# Side-chain choices in a minibinder for the toxin RelE

The target was the addiction module toxin RelE from Candidatus Woesebacteria, or possibly one domain of it: MEVVVTPQAKKQIKKLSKVTQILIVEKLKKLELGILVNFQKLSGYKGAFRVRVGNYRIVYRLLKGKAYVVLVGHRKEIYLLLRKLLG

The starting design was a 91-residue helical minibinder: MSIYKEKIEKAKKMLEKVKKSGDLEEIADLFDFIFDLMDEMGFSDDEIEDIQKEVEEEVEELIKKSGNGGSNKAQIIYILYLLIKRLEKKA

Modelled complex:
Amino acid sequence: MEVVVTPQAKKQIKKLSKVTQILIVEKLKKLELGILVNFQKLSGYKGAFRVRVGNYRIVYRLLKGKAYVVLVGHRKEIYLLLRKLLG
Amino acid sequence: MSIYKEKIEKAKKMLEKVKKSGDLEEIADLFDFIFDLMDEMGFSDDEIEDIQKEVEEEVEELIKKSGNGGSNKAQIIYILYLLIKRLEKKA
């Protein structure tokens, strides 16, 4: 499955520590290979999923056979950011 | 404090396995386990972020002194070691 990181999510990842960025990339590789486990569906947002790395969350959407990484943010702020992005 | 001692010992066991395997999935699992434990121990989000930053800076200083920090995996494994040591001191 192709994984596409949006410009917004790319900027959000770049602000994070080196360790967190490396571990995020590892999770995205698993998503691309179709072997990612420990993801959660986001209640209220059809086709949206969440994966964790430490205190951060990666939100992706499945659209037309691709996974779009739309947000990366702190667990405390991720739902506020998601609401602002998707309504 | 005794309930966190068992989880700290589990983190130590996971670290030893990771040191042998070098498996990034196991490294990520241990990373997440440690952050869950800090949350359970009552650290605020700001405290957890400060601890991670301090540990990462400590590793960066060691790299500067040696002139070579090894692989990304080796650096992350040492960061995990230092995080566990911080939790051990607090438990």
């Amino acid at each position: 499955m192709e994984v596409v990181v949006t410009p917004q999510a790319k900027k959000q990842i770049k602000k994070l520590s080196k360790v967190t960025q490396i571990l995020i990339v590892e999770k995205l590789k698993k998503l691309e290979l179709g072997i990612l486990v420990n993801f959660q569906k986001l209640s209220g947002y059809k086709g949206a999923f969440r994966v964790r790395v430490g205190n951060y969350r990666i939100v992706y959407r499945l659209l037309k056979g691709k996974a779009y990484v739309v947000l990366v943010g702190h667990r405390k702020e991720i739902y506020l950011l998601l609401r602002k992005l998707l309504g | 404090m005794s309930i966190y001692k068992e989880k700290i010992e589990k983190a130590k066991k996971m670290l030893e396995k990771v040191k042998k395997s070098g498996d990034l999935e196991e490294i990520a699992d241990l990373f997440d386990f440690i952050f869950d434990l800090m949350d359970e121990m009552g650290f605020s989000d700001d405290e957890i972020e400060d601890i991670q930053k301090e540990v990462e800076e400590e590793v960066e200083e060691l790299i500067k002194k040696s002139g070579n920090g090894g692989s990304n995996k080796a650096q992350i494994i040492y960061i995990l070691y230092l995080l566990i040591k911080r939790l051990e001191k607090k438990a």

The site combined a hydrophobic patch (target Val19, Ile22, Leu23 and Val53), the neighboring Gly54–Asn55 loop, and a largely basic rim including Lys18, Lys27, Lys30, Arg52 and Arg75. All structures and binding outcomes here came from computation, and none was measured. Each candidate added binder mutations to the working design, the best so far, and was compared with it.

## Helix 2 and the target's Arg52–Asn55 segment

The first candidate was p.Ile27Leu/p.Phe35Leu/p.Asp36Glu. Binder Ile27 had grazed target Leu23, Phe35 had rested against target Gly54 and Asn55, and Asp36 had formed a salt bridge with target Arg52. The set was predicted to impair binding severely. No reliable pose emerged to explain why such conservative changes cost so much.

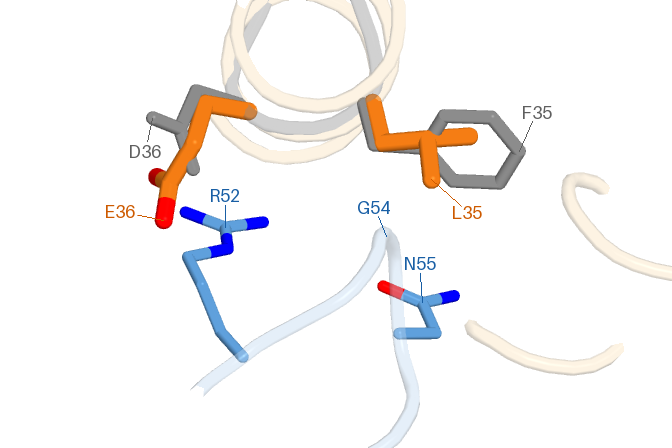
Binder p.Phe35Leu/p.Asp36Glu overlaid on the earlier pose, with old side chains gray, new ones orange, and target Arg52, Gly54 and Asn55 blue. Dashes in these pictures mark polar contacts in a single prediction; a bond that most other predictions lack is treated as absent in the text.

In p.Ile27His/p.Phe35Glu/p.Ile48Thr, binder Ile27 and Phe35 changed along with Ile48, which had brushed target Asn55. This candidate scored far below the working design and could not be placed confidently. Making these hydrophobic residues polar may have disrupted packing.

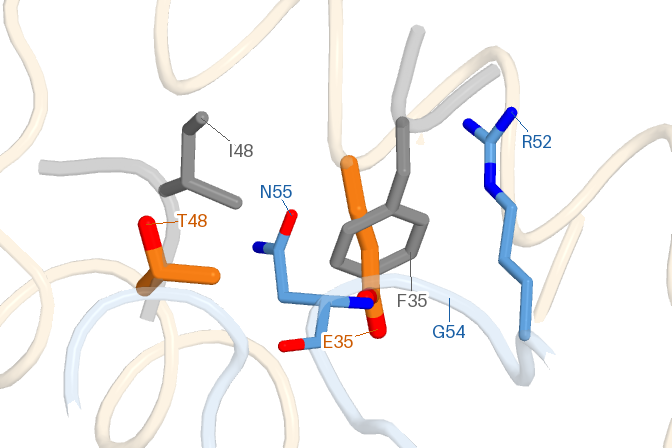
Binder p.Phe35Glu/p.Ile48Thr near target Arg52, Gly54 and Asn55.

Next, p.Glu25Lys/p.Asp32Ile/p.Asp45Thr replaced binder acids that formed salt bridges: Glu25 with target Lys30, Asp32 with target Lys27 and Arg52, and Asp45 with target Arg75. It was computed to be strongly unfavorable. The pose was uncertain, but a less negative surface plausibly suited the basic rim poorly.

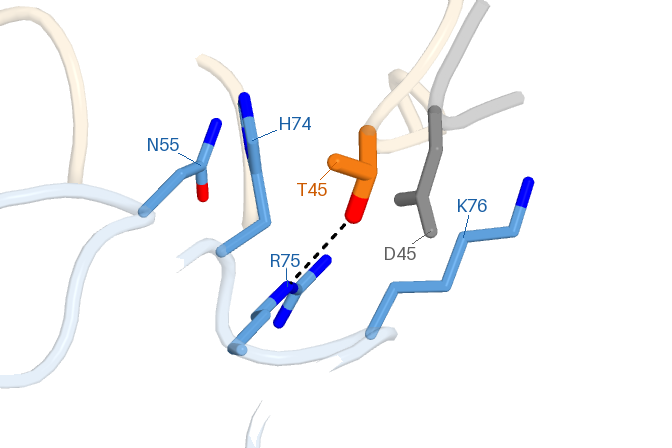
Binder p.Asp45Thr near target His74, Arg75 and Lys76.

Binder Asp32 had also hydrogen-bonded to the backbone of target Gly54. Mutating it with the residues facing target Asn55, as p.Asp32Glu/p.Phe35Asn/p.Ile48Met, was predicted to be harmful. Glu32 kept target Arg52 but lost Lys27 and Gly54, and Asn35 touched only target Asn55. Glutamate may have been too long for the backbone bond, though its effect was not isolated.

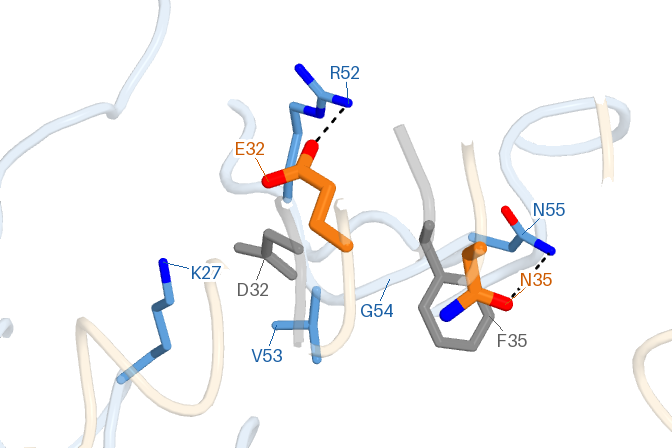
Binder p.Asp32Glu/p.Phe35Asn with target Lys27, Arg52, Gly54 and Asn55.

## The basic rim and the hydrophobic patch

Candidate p.Glu25Asp/p.Asp45Leu/p.Asn72Glu altered the partners of target Lys30 and Arg75, plus binder Asn72, which had hydrogen-bonded to target Lys18. It scored below the working design. Glu72 gained a salt bridge to that lysine, but Leu45 could only pack against target His74, Arg75 and Lys76, and Asp25 sat near target Glu26. Repulsion and the lost Arg75 bridge may have outweighed the gain.

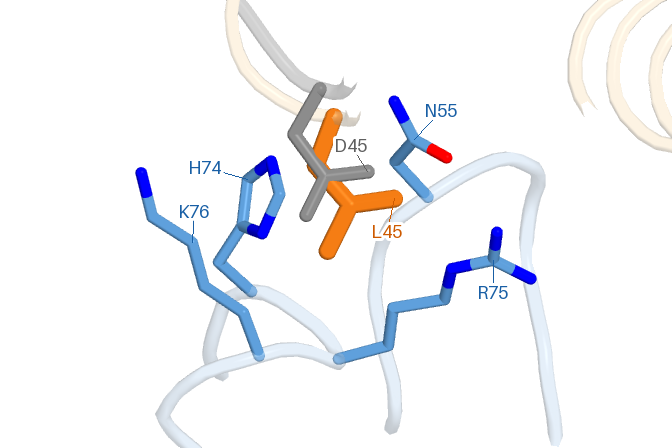
Binder p.Asp45Leu beside target His74, Arg75 and Lys76.

With p.Asp39Trp/p.Ile76Gly, the mutations fell on an acid paired with target Arg75 and an isoleucine covering target Val19 and Ile22. The pair was predicted to impair binding. Trp39 found no lasting partner and Gly76 scarcely reached target Val19. Glycine may also have loosened the binder's helix 4.

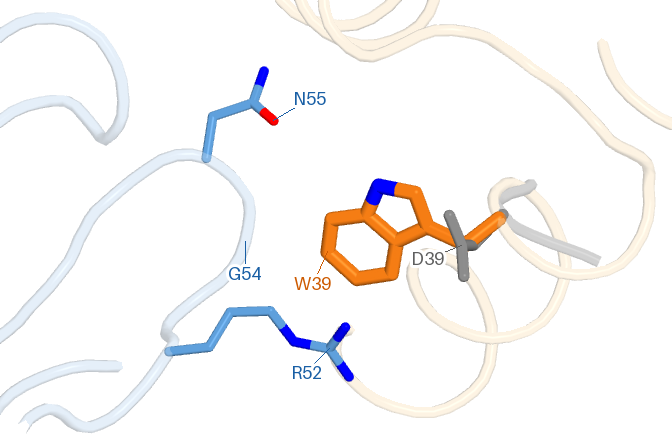
Binder p.Asp39Trp near target Arg52, Gly54 and Asn55, with the old binder overlaid on the new pose.

Before p.Asp36Ala/p.Ile48Val/p.Gln52Phe, these residues had respectively bridged to target Arg52, grazed Asn55 and hydrogen-bonded to Thr20. The candidate was computed to be unfavorable. The bridge and hydrogen bond vanished with little packing in return, and binder Phe31 and Asp32 lost their hold on target Gly54, suggesting a wider disturbance.

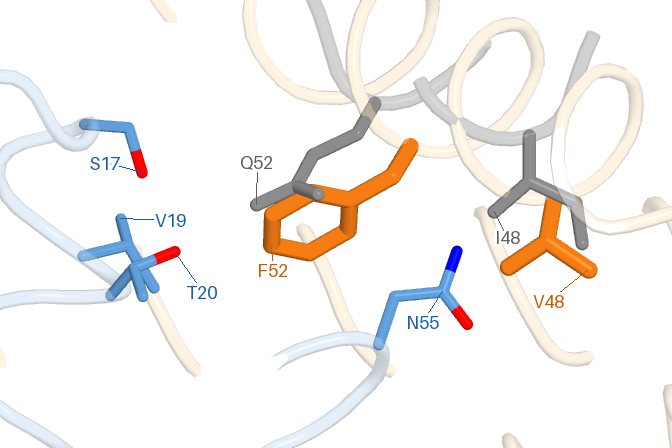
Binder p.Ile48Val/p.Gln52Phe with target Val19, Thr20 and Asn55.

Binder Phe31 lay against target Val19, Leu23, Val53 and Gly54. Candidate p.Phe31Met/p.Asp39Gln/p.Ile76Tyr changed it together with the partners of target Arg75 and Ile22, and was predicted to be very harmful. Without a trustworthy pose, a poorer fit to the hydrophobic patch remained only a possible cause.

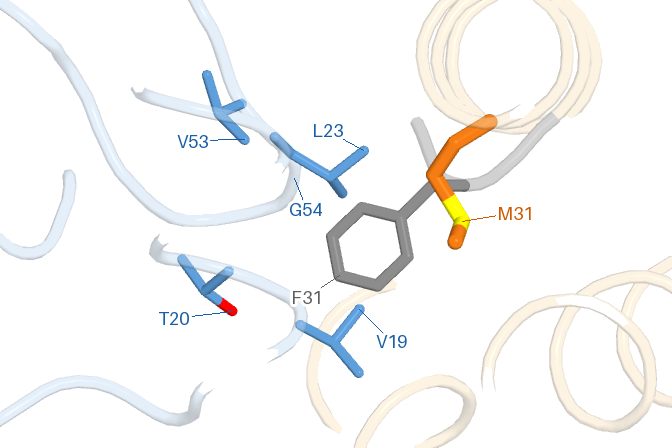
Binder p.Phe31Met among target Val19, Leu23, Val53 and Gly54.

In p.Ala28Leu/p.Asp32Asn/p.Glu49Gln, the salt-bridging Asp32 changed alongside Ala28, which had hardly reached target Leu23 and Lys27, and Glu49, which had skimmed target Tyr56. The set was predicted to improve binding and became the working design. Leu28 nestled against target Leu23, Lys27 and Val53. Asn32 kept the bond to target Gly54 and made a backbone hydrogen bond with Arg52, while Gln49 had no stable contact. Filling space beside the patch probably helped, although no mutation was tested alone.

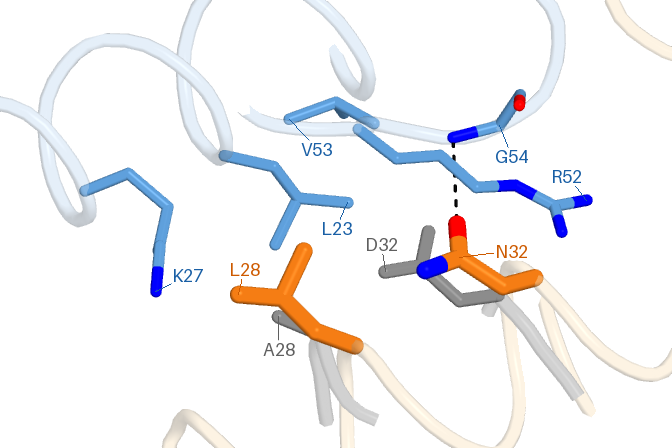
Binder p.Ala28Leu/p.Asp32Asn with target Leu23, Lys27, Arg52, Val53 and Gly54.

Then p.Asn32Gln/p.Asp36Ser changed that asparagine and the acid paired with target Arg52. It scored far below the working design, leaving no dependable pose. As with glutamate, extra length at binder position 32 may have hurt, and serine could not form a salt bridge.

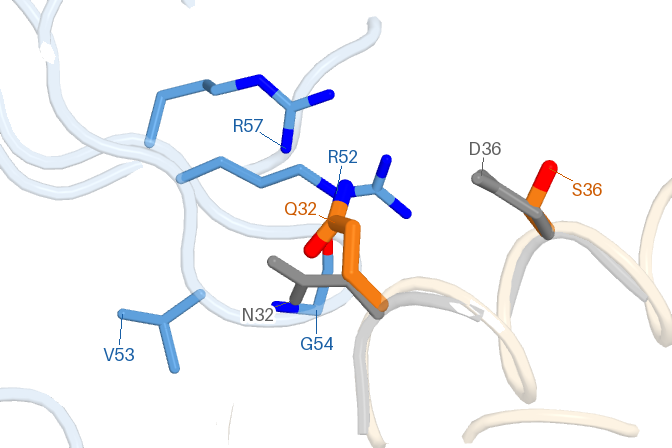
Binder p.Asn32Gln/p.Asp36Ser overlaid on the earlier pose near target Arg52, Gly54 and Arg57.

Candidate p.Ile8Val/p.Ile79Val shortened binder Ile8, which had no regular target contact, and Ile79, which leaned on target Val19. It was computed to be favorable, and both mutations were carried forward. Val79 still met Val19, so the contacts did not explain the gain.

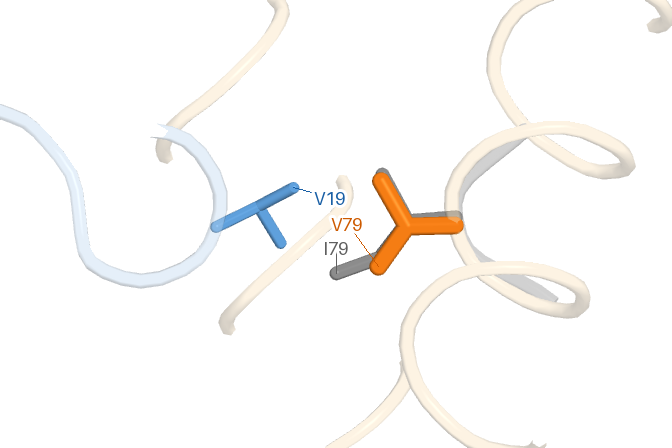
Binder p.Ile79Val beside target Val19.

## Along helix 2 and around target Lys18

Binder Glu25 now bridged to target Lys27 and contacted Val37 and Asn38. Candidate p.Glu25Ser/p.Phe35His/p.Asn72Asp replaced it, the ring over target Gly54 and Asn55, and the asparagine against target Ile22. It was predicted to be harmful. Ser25 merely grazed target Lys30, His35 met only target Gly54, and Asp72 stayed on target Ile22. Serine probably lacked the reach and charge to replace glutamate.

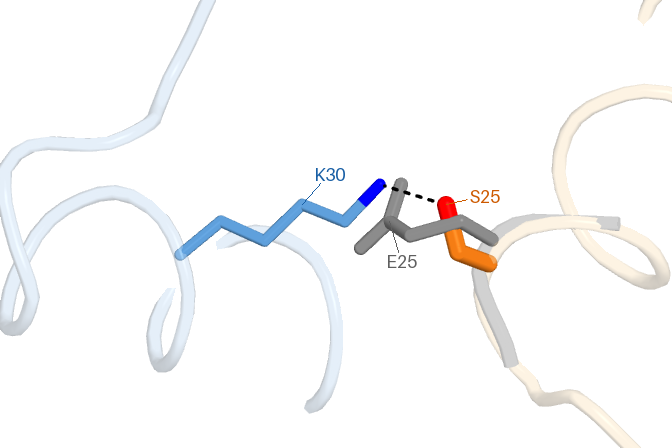
Binder p.Glu25Ser near target Lys30, with the old binder overlaid on the new pose.

In p.Glu16Ala/p.Phe35His/p.Gln75Leu, the same ring changed along with Glu16, which had no stable target partner, and Gln75, which had brushed target Lys18. This candidate scored above the working design and replaced it. His35 covered target Gly54 and Asn55, Leu75 lay against target Lys18, and Ala16 stayed out of contact. Leucine may have suited the lysine's hydrocarbon stem. Histidine had now appeared on both sides of the comparison, so its own contribution was unclear.

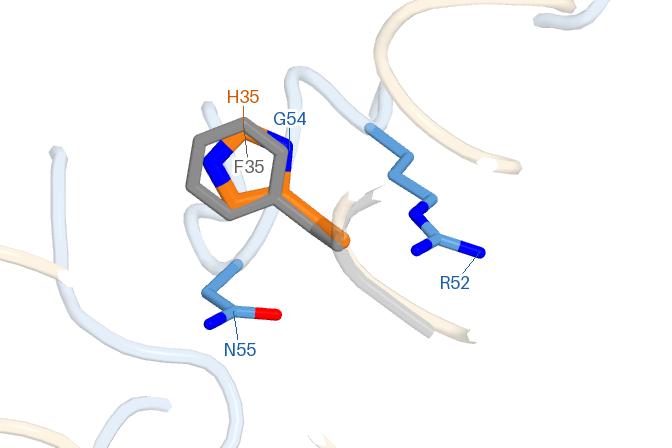
Binder p.Phe35His beside target Arg52, Gly54 and Asn55.

Candidate p.Glu25Ser/p.Ser44Pro/p.Leu62Tyr changed the acid paired with target Lys27 and two residues lacking persistent target contacts. It was computed to be unfavorable. Ser25 only skimmed target Lys30, and Pro44 and Tyr62 found no partners, again suggesting a cost to losing Glu25.

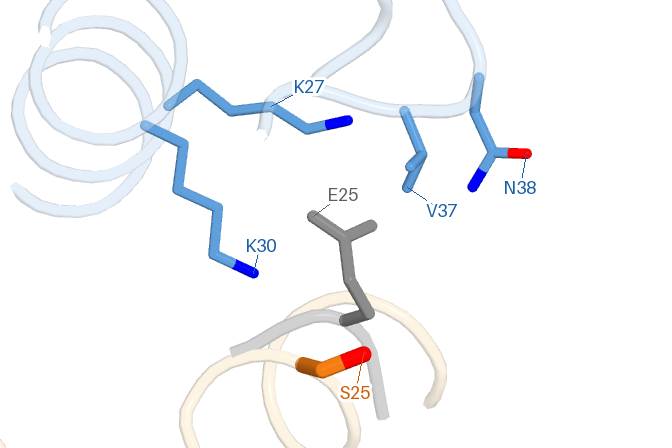
Binder p.Glu25Ser with target Lys27, Lys30, Val37 and Asn38.

The mutations p.Phe31Val/p.Glu60Asn replaced the ring on the hydrophobic patch and an acid bridged to target Lys18. They were predicted to impair binding. Val31 scarcely reached target Leu23 and Gly54, and Asn60 held no contact. Either loss could have been responsible.

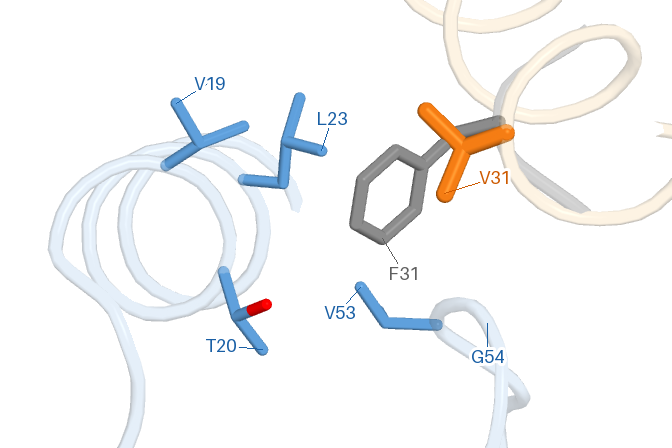
Binder p.Phe31Val among target Val19, Leu23, Val53 and Gly54.

Next, p.Glu25Ser/p.Phe31Tyr/p.Asn72Asp added a hydroxyl to that ring and changed the partners of target Lys27 and Ile22. It scored far below the working design. Ser25 hydrogen-bonded to target Lys30 and Asp72 bridged to target Lys18, but Tyr31 lost target Val19. The hydroxyl may have fitted poorly in nonpolar surroundings.

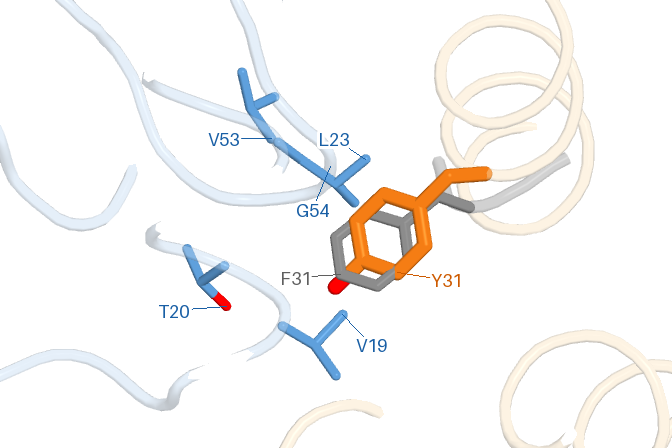
Binder p.Phe31Tyr among target Val19, Leu23, Val53 and Gly54.

## The flanks of the hydrophobic patch

Candidate p.Ile27Met/p.Ile76Val altered isoleucines that had, respectively, grazed target Leu23 and rested on target Val19. It was predicted to be harmful. Met27 made no lasting contact, while Val76 touched target Val19 and Ile22. These contacts offered no clear explanation.

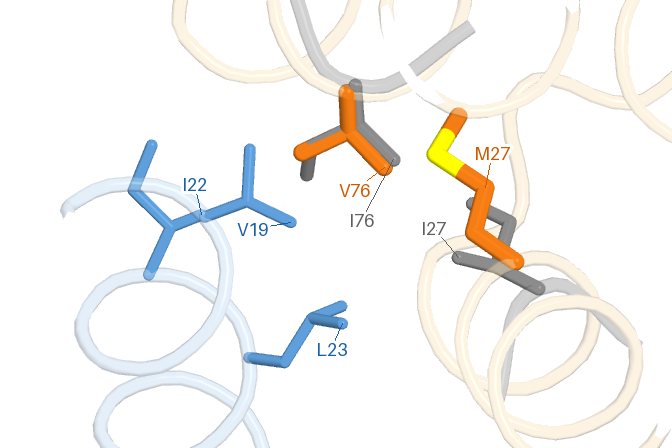
Binder p.Ile27Met/p.Ile76Val with target Val19, Ile22 and Leu23.

Before p.Leu24Arg/p.Asp45Asn/p.Ile48Phe, binder Leu24 had lain across target Glu26, Lys27 and Lys30, Asp45 had engaged target His74 and Lys76, and Ile48 had brushed target Asn55. The combination was computed to be unfavorable. Arg24 gained a salt bridge to target Glu26, but Asn45 lost the bridge to target Lys76, and Leu28 left target Leu23. Those losses may have outweighed the new pairing.

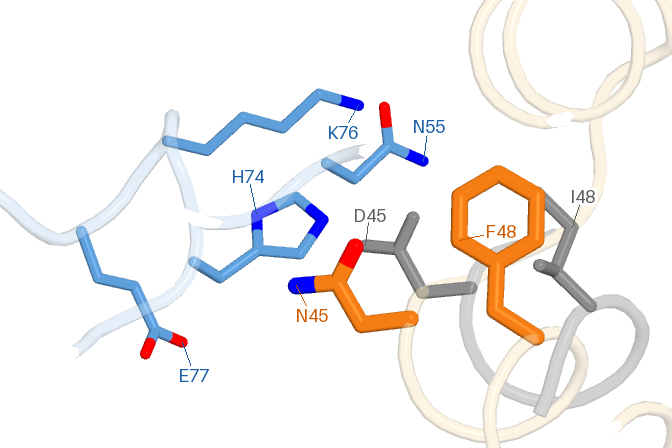
Binder p.Asp45Asn/p.Ile48Phe near target Asn55, His74 and Lys76.

Candidate p.Glu25Ser/p.Asn72Asp changed only the glutamate reaching target Lys27, Val37 and Asn38 and the asparagine on target Ile22. It scored below the working design. Ser25 had no stable contact while Asp72 kept Ile22, making serine the likelier cause. The same pair had fared much worse with Tyr31, implicating tyrosine in that extra loss.

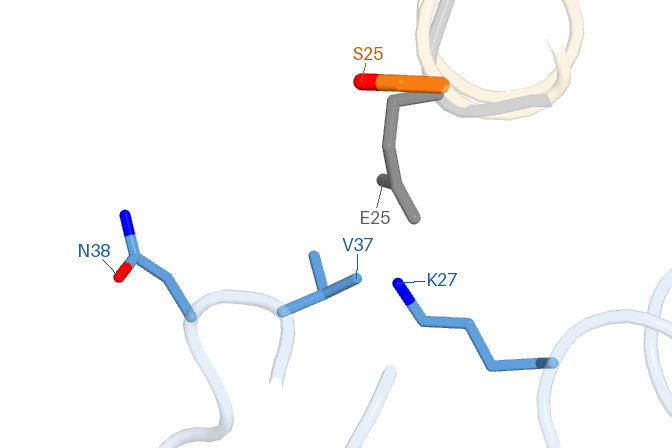
Binder p.Glu25Ser with target Lys27, Val37 and Asn38.

## The whole interface

The best design carried p.Ile8Val/p.Glu16Ala/p.Ala28Leu/p.Asp32Asn/p.Phe35His/p.Glu49Gln/p.Gln75Leu/p.Ile79Val. It scored far above the start, with a confidently predicted interface.

Its sequence was: MSIYKEKVEKAKKMLAKVKKSGDLEEILDLFNFIHDLMDEMGFSDDEIQDIQKEVEEEVEELIKKSGNGGSNKALIIYVLYLLIKRLEKKA

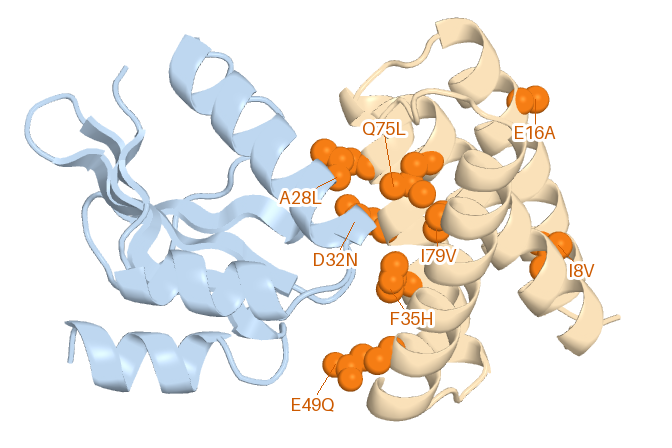
The final complex, with the target pale blue, the binder pale orange and side chains that differ from the start as orange spheres.

Because mutations came in groups, most preferences at single positions were inferences. The predictions favored a hydrophobic center: binder Phe31 and Leu28 over target Leu23 and Val53, Ile76 and Val79 on target Val19, and Leu75 along target Lys18. Beside it, they favored a short polar side chain at binder position 32, able to bond to the backbone of target Gly54, and a ring, histidine or phenylalanine, at position 35. Around the rim, they favored keeping binder Glu25, Asp36, Asp39, Asp45 and Glu60 opposite target Lys27, Arg52, Arg75, Lys76 and Lys18, respectively.

The binder changes to avoid, on these predictions, were shrinking Phe31 or giving it a hydroxyl, lengthening residue 32, and removing the rim acids. Every candidate that replaced binder Ile27, Ile48 or Ile76 also scored lower, so even lightly contacting residues deserved caution.